Student: The target is a Nudix hydrolase domain-containing protein from Lachnoclostridium phytofermentans.

Target sequence: MEKYKIVVKGLVKNEGKYAIVQRWYDDRIQDPYRWGFVDGQIEFGESPDKAVVRLIREQLGIDSVMDRVLYTWTYMVGDTFYIGICYECFALQTETILSEDLQKMMWVVPKQFAKHIDNEDIIHDLRMVMEF

Starting minibinder: NNDDDDEDFDELVDEAADVIERFLSGRIDAKDAARELAEILARMADEVLETGELNEEQREAYAIVNRVYRAIMERLQ

Modelled complex:
């Protein structure tokens, strides 16, 4: 049997703007303080679409509704097969309460993604599913 | 779980193959094919979670379907 992990990413939107986040500190991160999106691993027994809503609530303090799958990806880390699923979600509020591991967040339009996000893999994947 | 969603992994692979065939034969366009494949891939991941197992054949099938899906997505650029 193969080892596997499932990770989810949430693009939570309100009125054409998306929440991007900047993480404060994490020993596993080579470049702390980089901008990205809410993400994380599923919990035991948790479906990925529920996991992304939970992670948005945990990290941004807002409720959301999963709208659709935006894209999927796969990669290997050692002998572990990773399945990534990126969802688009509707924000039910815009006032946030950030978890301790987040330093900042912003609501940005897609044309501002590349201004703040310097992770080339994230930008490449987003350009496949939206224009900016 | 919805009872209507009690599909197994092999059935989902067959569904993906059907979408790919319809795309290659011109019966659906790249945008519709990509949308259907993304949904099927998410359901395949759900099935892996429900069984708690991933064998080599399933991993290879998932990776191939995902590769075709992403190739179709690149055409939409």
């Amino acid at each position: 049997m193969e080892k596997y992990k499932i990770v989810v990413k949430g693009l939570v939107k309100n009125e054409g703007k998306y929440a991007i986040v900047q993480r404060w500190y994490d020993d596993r991160i080579q470049d702390p303080y980089r901008w990205g999106f809410v993400d994380g691993q599923i919990e035991f027994g948790e479906s990925p679409d529920k996991a992304v809503v939970r992670l948005i609530r945990e990290q941004l303090g807002i409720d959301s509704v999963m709208d659709r799958v935006l894209y999927t990806w796969t990669y290997m880390v050692g002998d572990t097969f990773y399945i990534g699923i990126c969802y688009e979600c509707f924000a039910l509020q815009t006032e946030t309460i950030l978890s301790e591991d987040l330093q900042k967040m912003m609501w940005v339009v897609p044309k501002q993604f590349a201004k703040h996000i310097d992770n080339e893999d994230i930008i490449h994947d987003l350009r496949m599913v939206m224009e900016f | 779980n919805n009872d209507d969603d009690d599909e197994d992994f092999d059935e989902l692979v067959d569904e993906a193959a059907d979408v790919i065939e319809r795309f290659l034969s011109g019966r659906i366009d790249a945008k519709d094919a990509a949308r259907e494949l993304a949904e099927i891939l998410a359901r395949m991941a759900d099935e892996v979670l429900e069984t708690g197992e991933l064998n080599e054949e399933q991993r290879e099938a998932y990776a191939i379907v995902n590769r075709v899906y992403r190739a179709i997505m690149e055409r939409l650029q």

Tutor: All structures and outcomes here come from a prediction model, not measurement, and may not reflect real binding.

Student: The first step is E53→L, in a binder loop where the glutamate rests against target M1. Does it improve affinity?

Tutor: No, predicted affinity drops. Leucine still touches M1, but binder N55 no longer does. This spot may prefer a polar side chain.

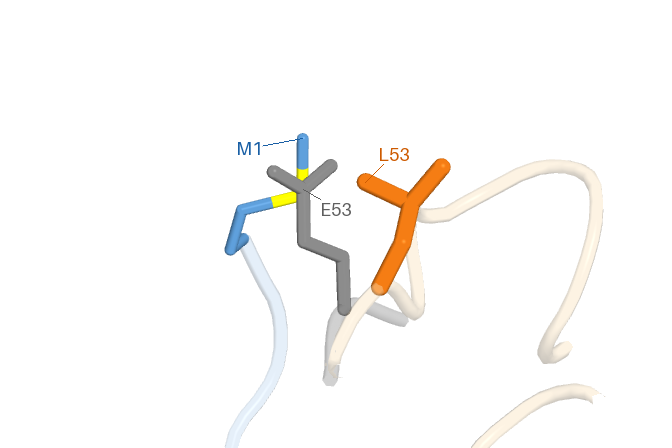
E53→L beside target M1, with the old side chain gray, the new one orange and target residues blue. In every panel, a dashed line is a polar contact in that particular model; the description keeps to bonds found in a majority of the models.

Student: Binder R59, in helix 4, lies against target E2 and F81 and forms a salt bridge with E2. Is R59→Y a gain-of-binding variant?

Tutor: No, it is predicted to lose binding. Tyrosine touches both residues but cannot form the salt bridge, and binder L54 slips off E2. New contacts from helix 3 apparently don't make up for that.

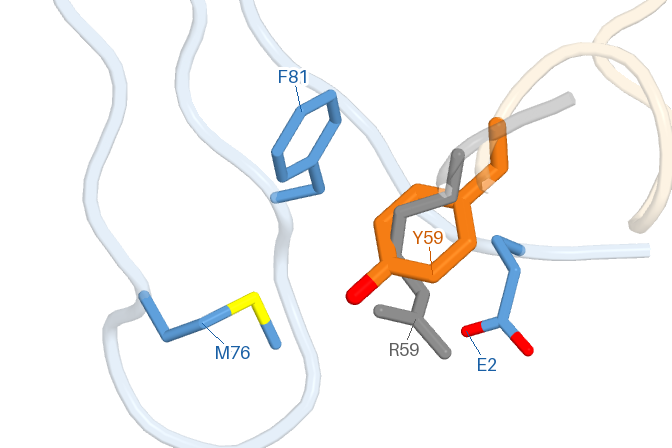
R59→Y with target E2, M76 and F81.

Student: Binder L49, in helix 3, nestles against target I6, I42 and P48. Does L49→G make a weaker binder?

Tutor: Yes, far weaker in the model, which finds no reliable bound arrangement. Glycine probably leaves that hydrophobic patch uncovered, and may loosen the helix too.

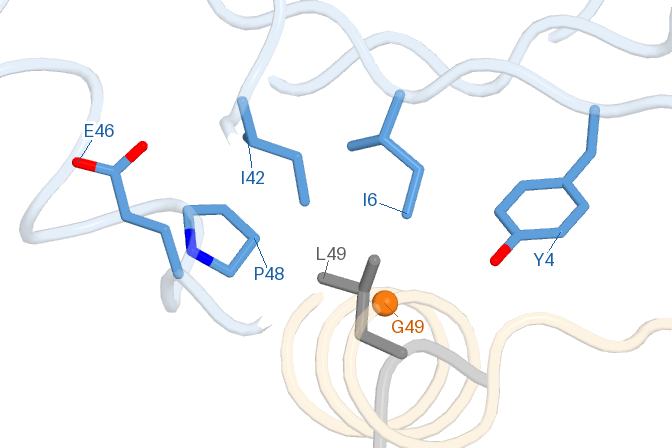
L49→G with target Y4, I6, I42, E46 and P48.

Student: Binder Y62, in helix 4, covers target T74, F81 and I83. What happens to binding with Y62→R?

Tutor: It likely falls sharply, and the complex becomes uncertain. A flexible, charged side chain seems a poor substitute for a ring on this largely nonpolar surface.

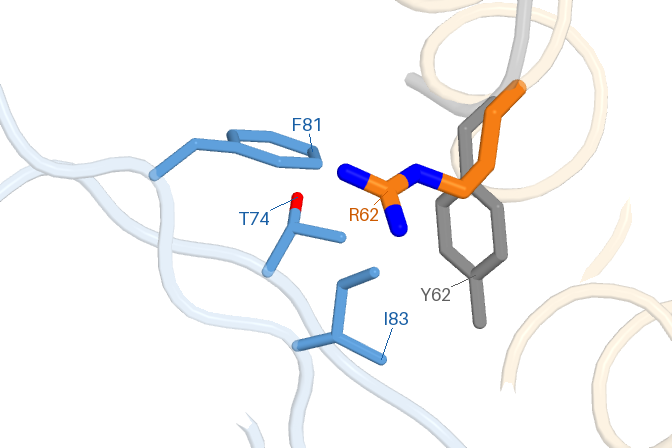
Y62→R overlaid on the baseline pose, with target T74, F81 and I83.

Student: Binder N66, a turn further along, hydrogen-bonds to target T72 and touches W73 and T74. Your call on N66→L: keep, cut or indifferent?

Tutor: Cut; predicted binding is much worse, with no trustworthy placement. Leucine is similar in size but cannot make that hydrogen bond, the probable cause.

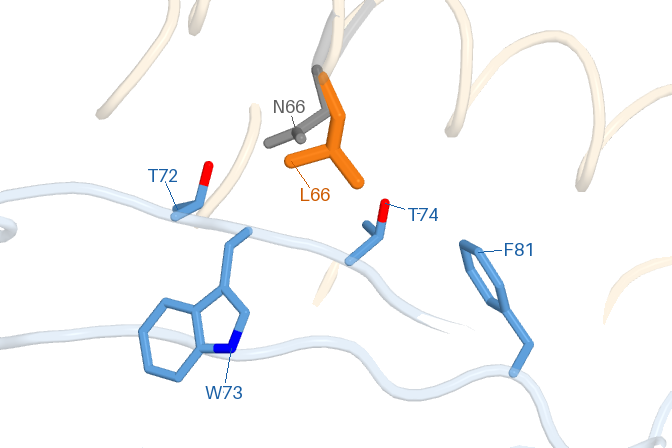
N66→L overlaid on the baseline pose, with target T72, W73, T74 and F81.

Student: N66→I + Q77→L changes that asparagine along with the binder's last residue, which touches target M128 and hydrogen-bonds to the backbone of R127 and M128. Does affinity improve?

Tutor: No, expected affinity drops steeply, and the model cannot dock the binder convincingly. Both mutations remove hydrogen-bonding side chains. Replacing N66 alone was already damaging, so Q77's share is unknown.

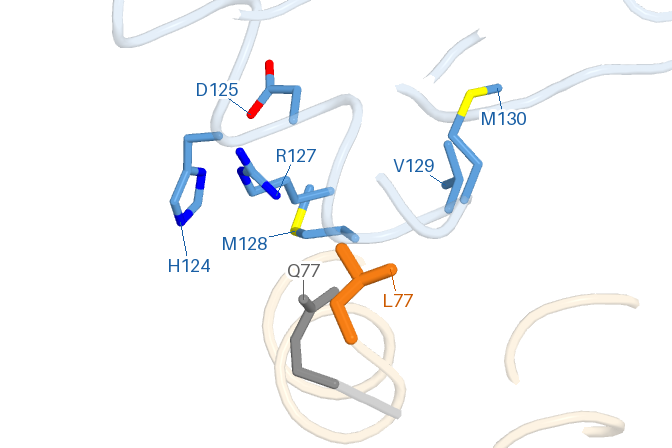
Q77→L overlaid on the baseline pose, with target R127, M128 and their neighbours.

Student: Binder D46, in helix 3, only grazes target P48. Should D46→S count as a gain of binding?

Tutor: Yes, a predicted gain, and it becomes the baseline. Serine also just brushes P48. Binder A42 now meets target I85, while binder L54 leaves F81 and N55 leaves M1. A small, uncharged residue may let the helix settle better, though the contacts don't establish that.

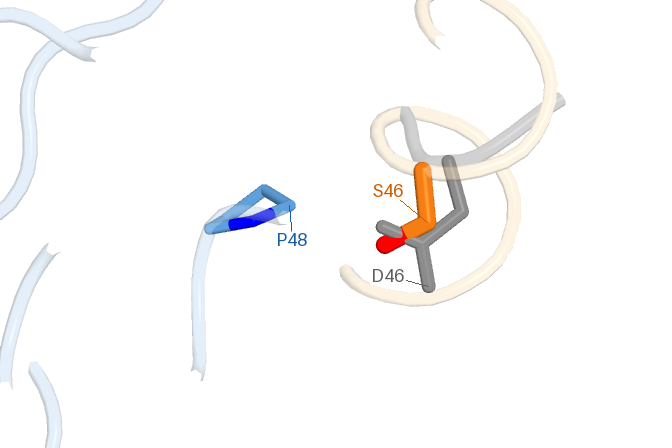
D46→S beside target P48.

Student: Binder L41, in helix 3, hardly reaches target T72, while M73, in helix 4, sits against Y71, M128 and V129. Is L41→V + M73→E a weaker binder?

Tutor: Yes, predicted to be much weaker, with no dependable pose. Putting a charge into M73's hydrophobic site is a plausible cause, but the smaller valine could also disturb the binder's own packing.

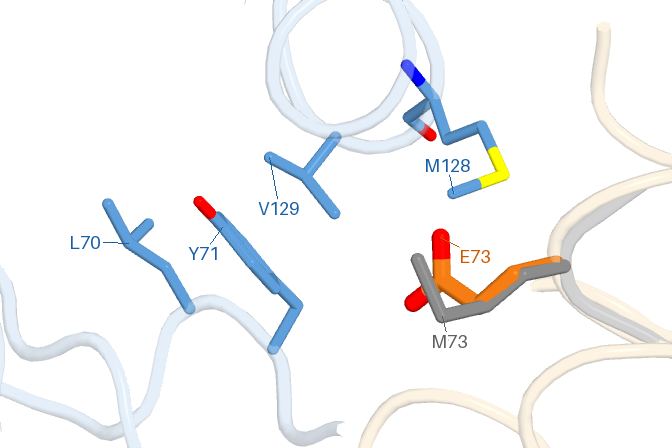
M73→E overlaid on the baseline pose, with target L70, Y71, M128 and V129.

Student: Binder E39, in helix 3, touches target V69 and hydrogen-bonds to its backbone; E74, in helix 4, touches M128. What happens with E39→H + E74→N?

Tutor: Binding likely goes down a long way. Histidine makes no lasting contact, asparagine only skims H124 and M128, and binder Y69 loses T72, although L54 regains F81. The lost hydrogen bond and the shorter reach could each contribute.

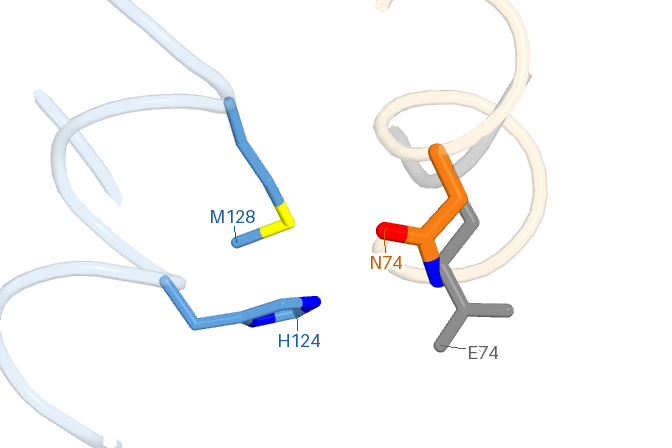
E74→N with target H124 and M128.

Student: Binder V48, in helix 3, touches target Y4. L54, in the following loop, touches E2 and Y4 and shares a backbone hydrogen bond with E2. Keep, cut or indifferent on V48→I + L54→M?

Tutor: Keep; modelled binding improves, and both join the baseline. The old contacts persist, methionine also reaches F81, and binder A45 meets target I83. Slightly longer hydrophobic side chains may fill this corner better, but neither mutation can be credited alone.

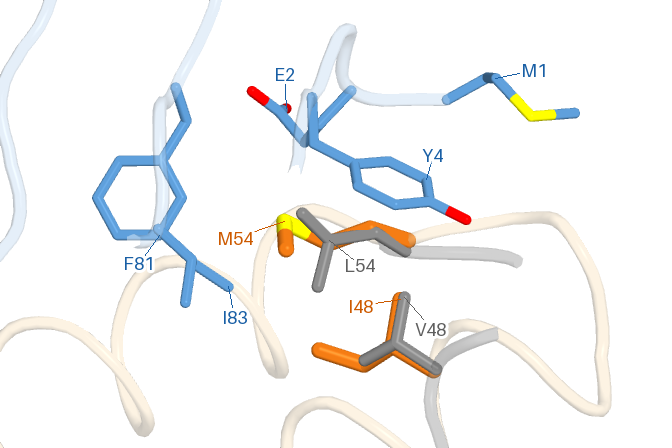
V48→I + L54→M with target M1, E2, Y4, F81 and I83.

Student: Back at binder E53, against target M1, does E53→D improve affinity?

Tutor: No, predicted affinity is steady, so the baseline stands. Aspartate retains the M1 contact. Given the leucine result, charge or polarity seems to matter more here than length.

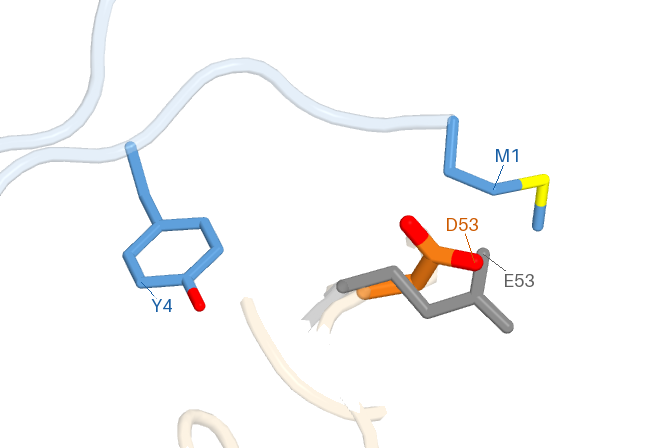
E53→D with target M1 and Y4.

Student: Binder L76, at the end of helix 4, makes glancing contact with target M128. Is L76→F a gain-of-binding variant?

Tutor: No, it is predicted to be neutral, and leucine stays. The ring finds no stable contact, so its bulk presumably goes unused.

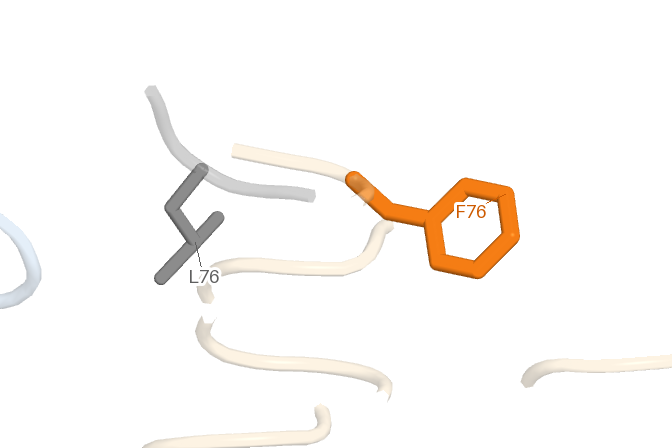
L76→F, with the old binder overlaid on the new pose and no target residue close enough to draw.

Student: E53→M + R59→Q replaces the binder's glutamate on target M1 and its arginine on E2 and F81. Is this a weaker binder?

Tutor: Yes, far weaker by prediction. Methionine leaves M1 and merely grazes Y4, glutamine retains only F81, and binder M54 no longer rests against E2. The missing salt bridge and the loss of an acid at 53 both echo earlier steps, so either could be responsible.

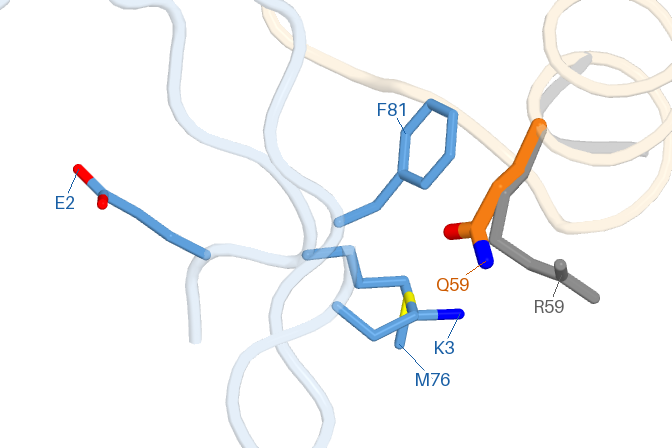
R59→Q with target E2, K3, M76 and F81.

Student: Binder Y69, in helix 4, lies on target Y71 and T72. What happens to binding with Y69→M?

Tutor: It likely goes up, and this becomes the baseline. Methionine holds both contacts, while binder A42 gains target V69, R70 gains M128 and M73 gains V129. A slimmer, flexible side chain may let both helices sit more snugly.

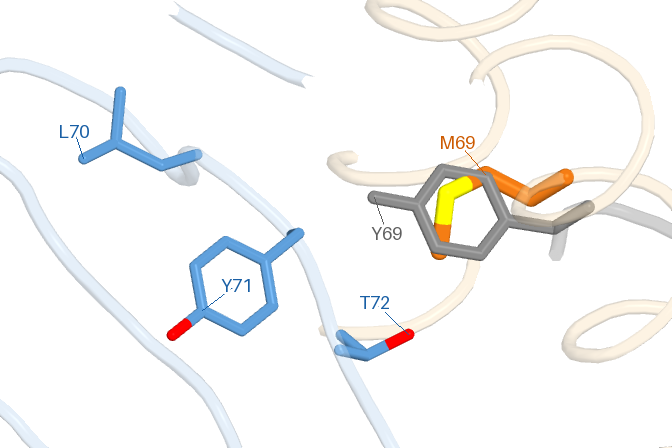
Y69→M with target L70, Y71 and T72.

Student: Binder K31, in helix 3, has no regular contact with the target. Your call on K31→R?

Tutor: Indifferent; predicted binding is flat, so lysine stays. Arginine doesn't engage the target either, and binder R70 loses its M128 contact at no evident cost.

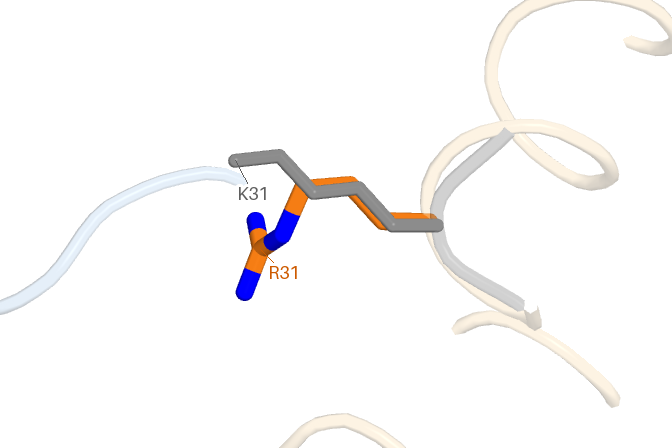
K31→R, with no target residue close enough to draw.

Student: Binder E50, in the same helix, also lacks a lasting target contact. Does E50→K improve affinity?

Tutor: No, expected affinity holds level, and the baseline is unchanged. Lysine finds no partner either, probably why reversing the charge is tolerated.

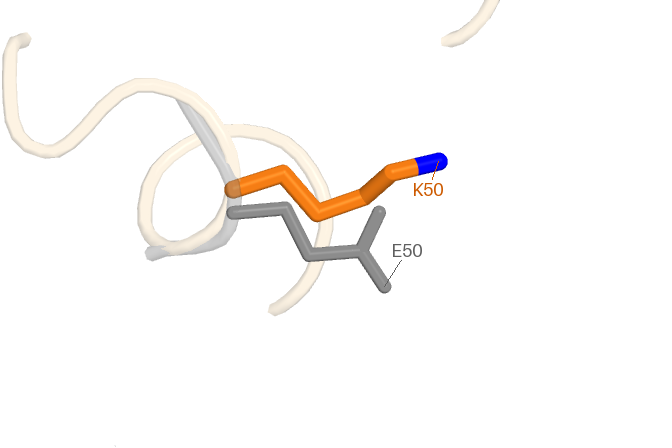
E50→K, with no target residue close enough to draw.

Student: Binder N55, in the loop, touches target M1. Does N55→T gain binding?

Tutor: No, modelled binding is neutral, so it isn't carried forward. Threonine gives up M1 and brushes E2, and binder R70 again leaves M128. Those contacts appear dispensable.

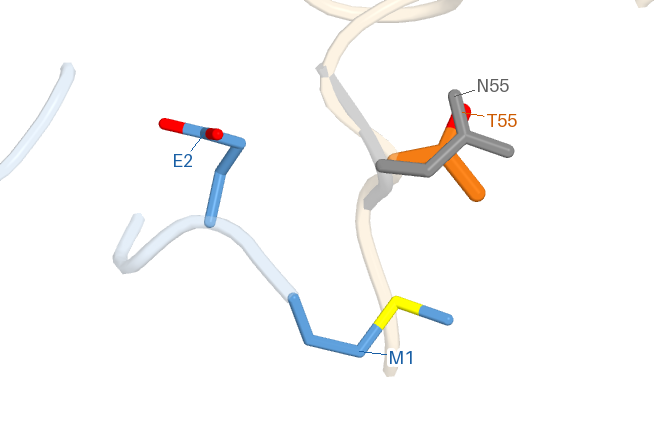
N55→T with target M1 and E2.

Student: Which design is best overall?

Tutor: The one carrying D46→S + V48→I + L54→M + Y69→M. It is predicted to bind far better than the start, with a confidently modelled interface.

Final sequence: NNDDDDEDFDELVDEAADVIERFLSGRIDAKDAARELAEILARMASEILETGEMNEEQREAYAIVNRVMRAIMERLQ

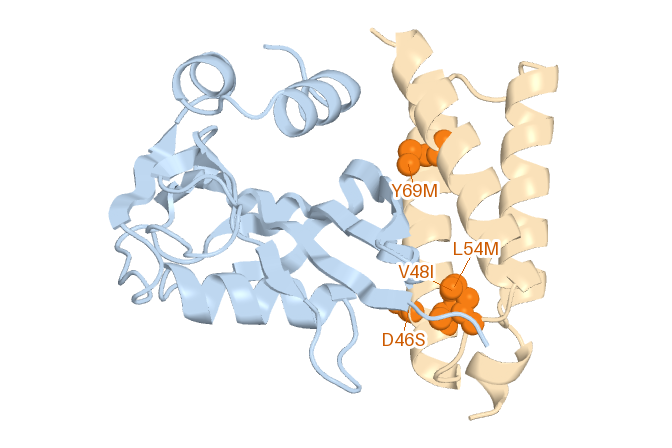
The final complex, with the target pale blue, the binder pale orange and side chains that differ from the start as orange spheres.

Student: What does this target want from a binder?

Tutor: The predictions favor hydrophobic coverage from helices 3 and 4: binder L49 on target I6, I42 and P48, the Y62 ring on T74, F81 and I83, and methionine over tyrosine at 69, against Y71 and T72. They also favor I48 with M54 around target Y4, and probably M73 on Y71, M128 and V129, though those changed only in paired mutations.

Among polar residues, they favor binder N66 hydrogen-bonding to target T72, R59 pairing with E2, an acid at 53 and serine over aspartate at 46. E39, E74 and Q77 are worth retaining on less direct evidence. Binder R70 bonds to target T72's backbone and D125, but its importance is untested.

The changes at 31, 50, 55 and 76 make little predicted difference. What the predictions disfavor is stripping the side chain from 49, putting charge on the hydrophobic patches, and trading away the hydrogen bond at 66 or the salt bridge at 59.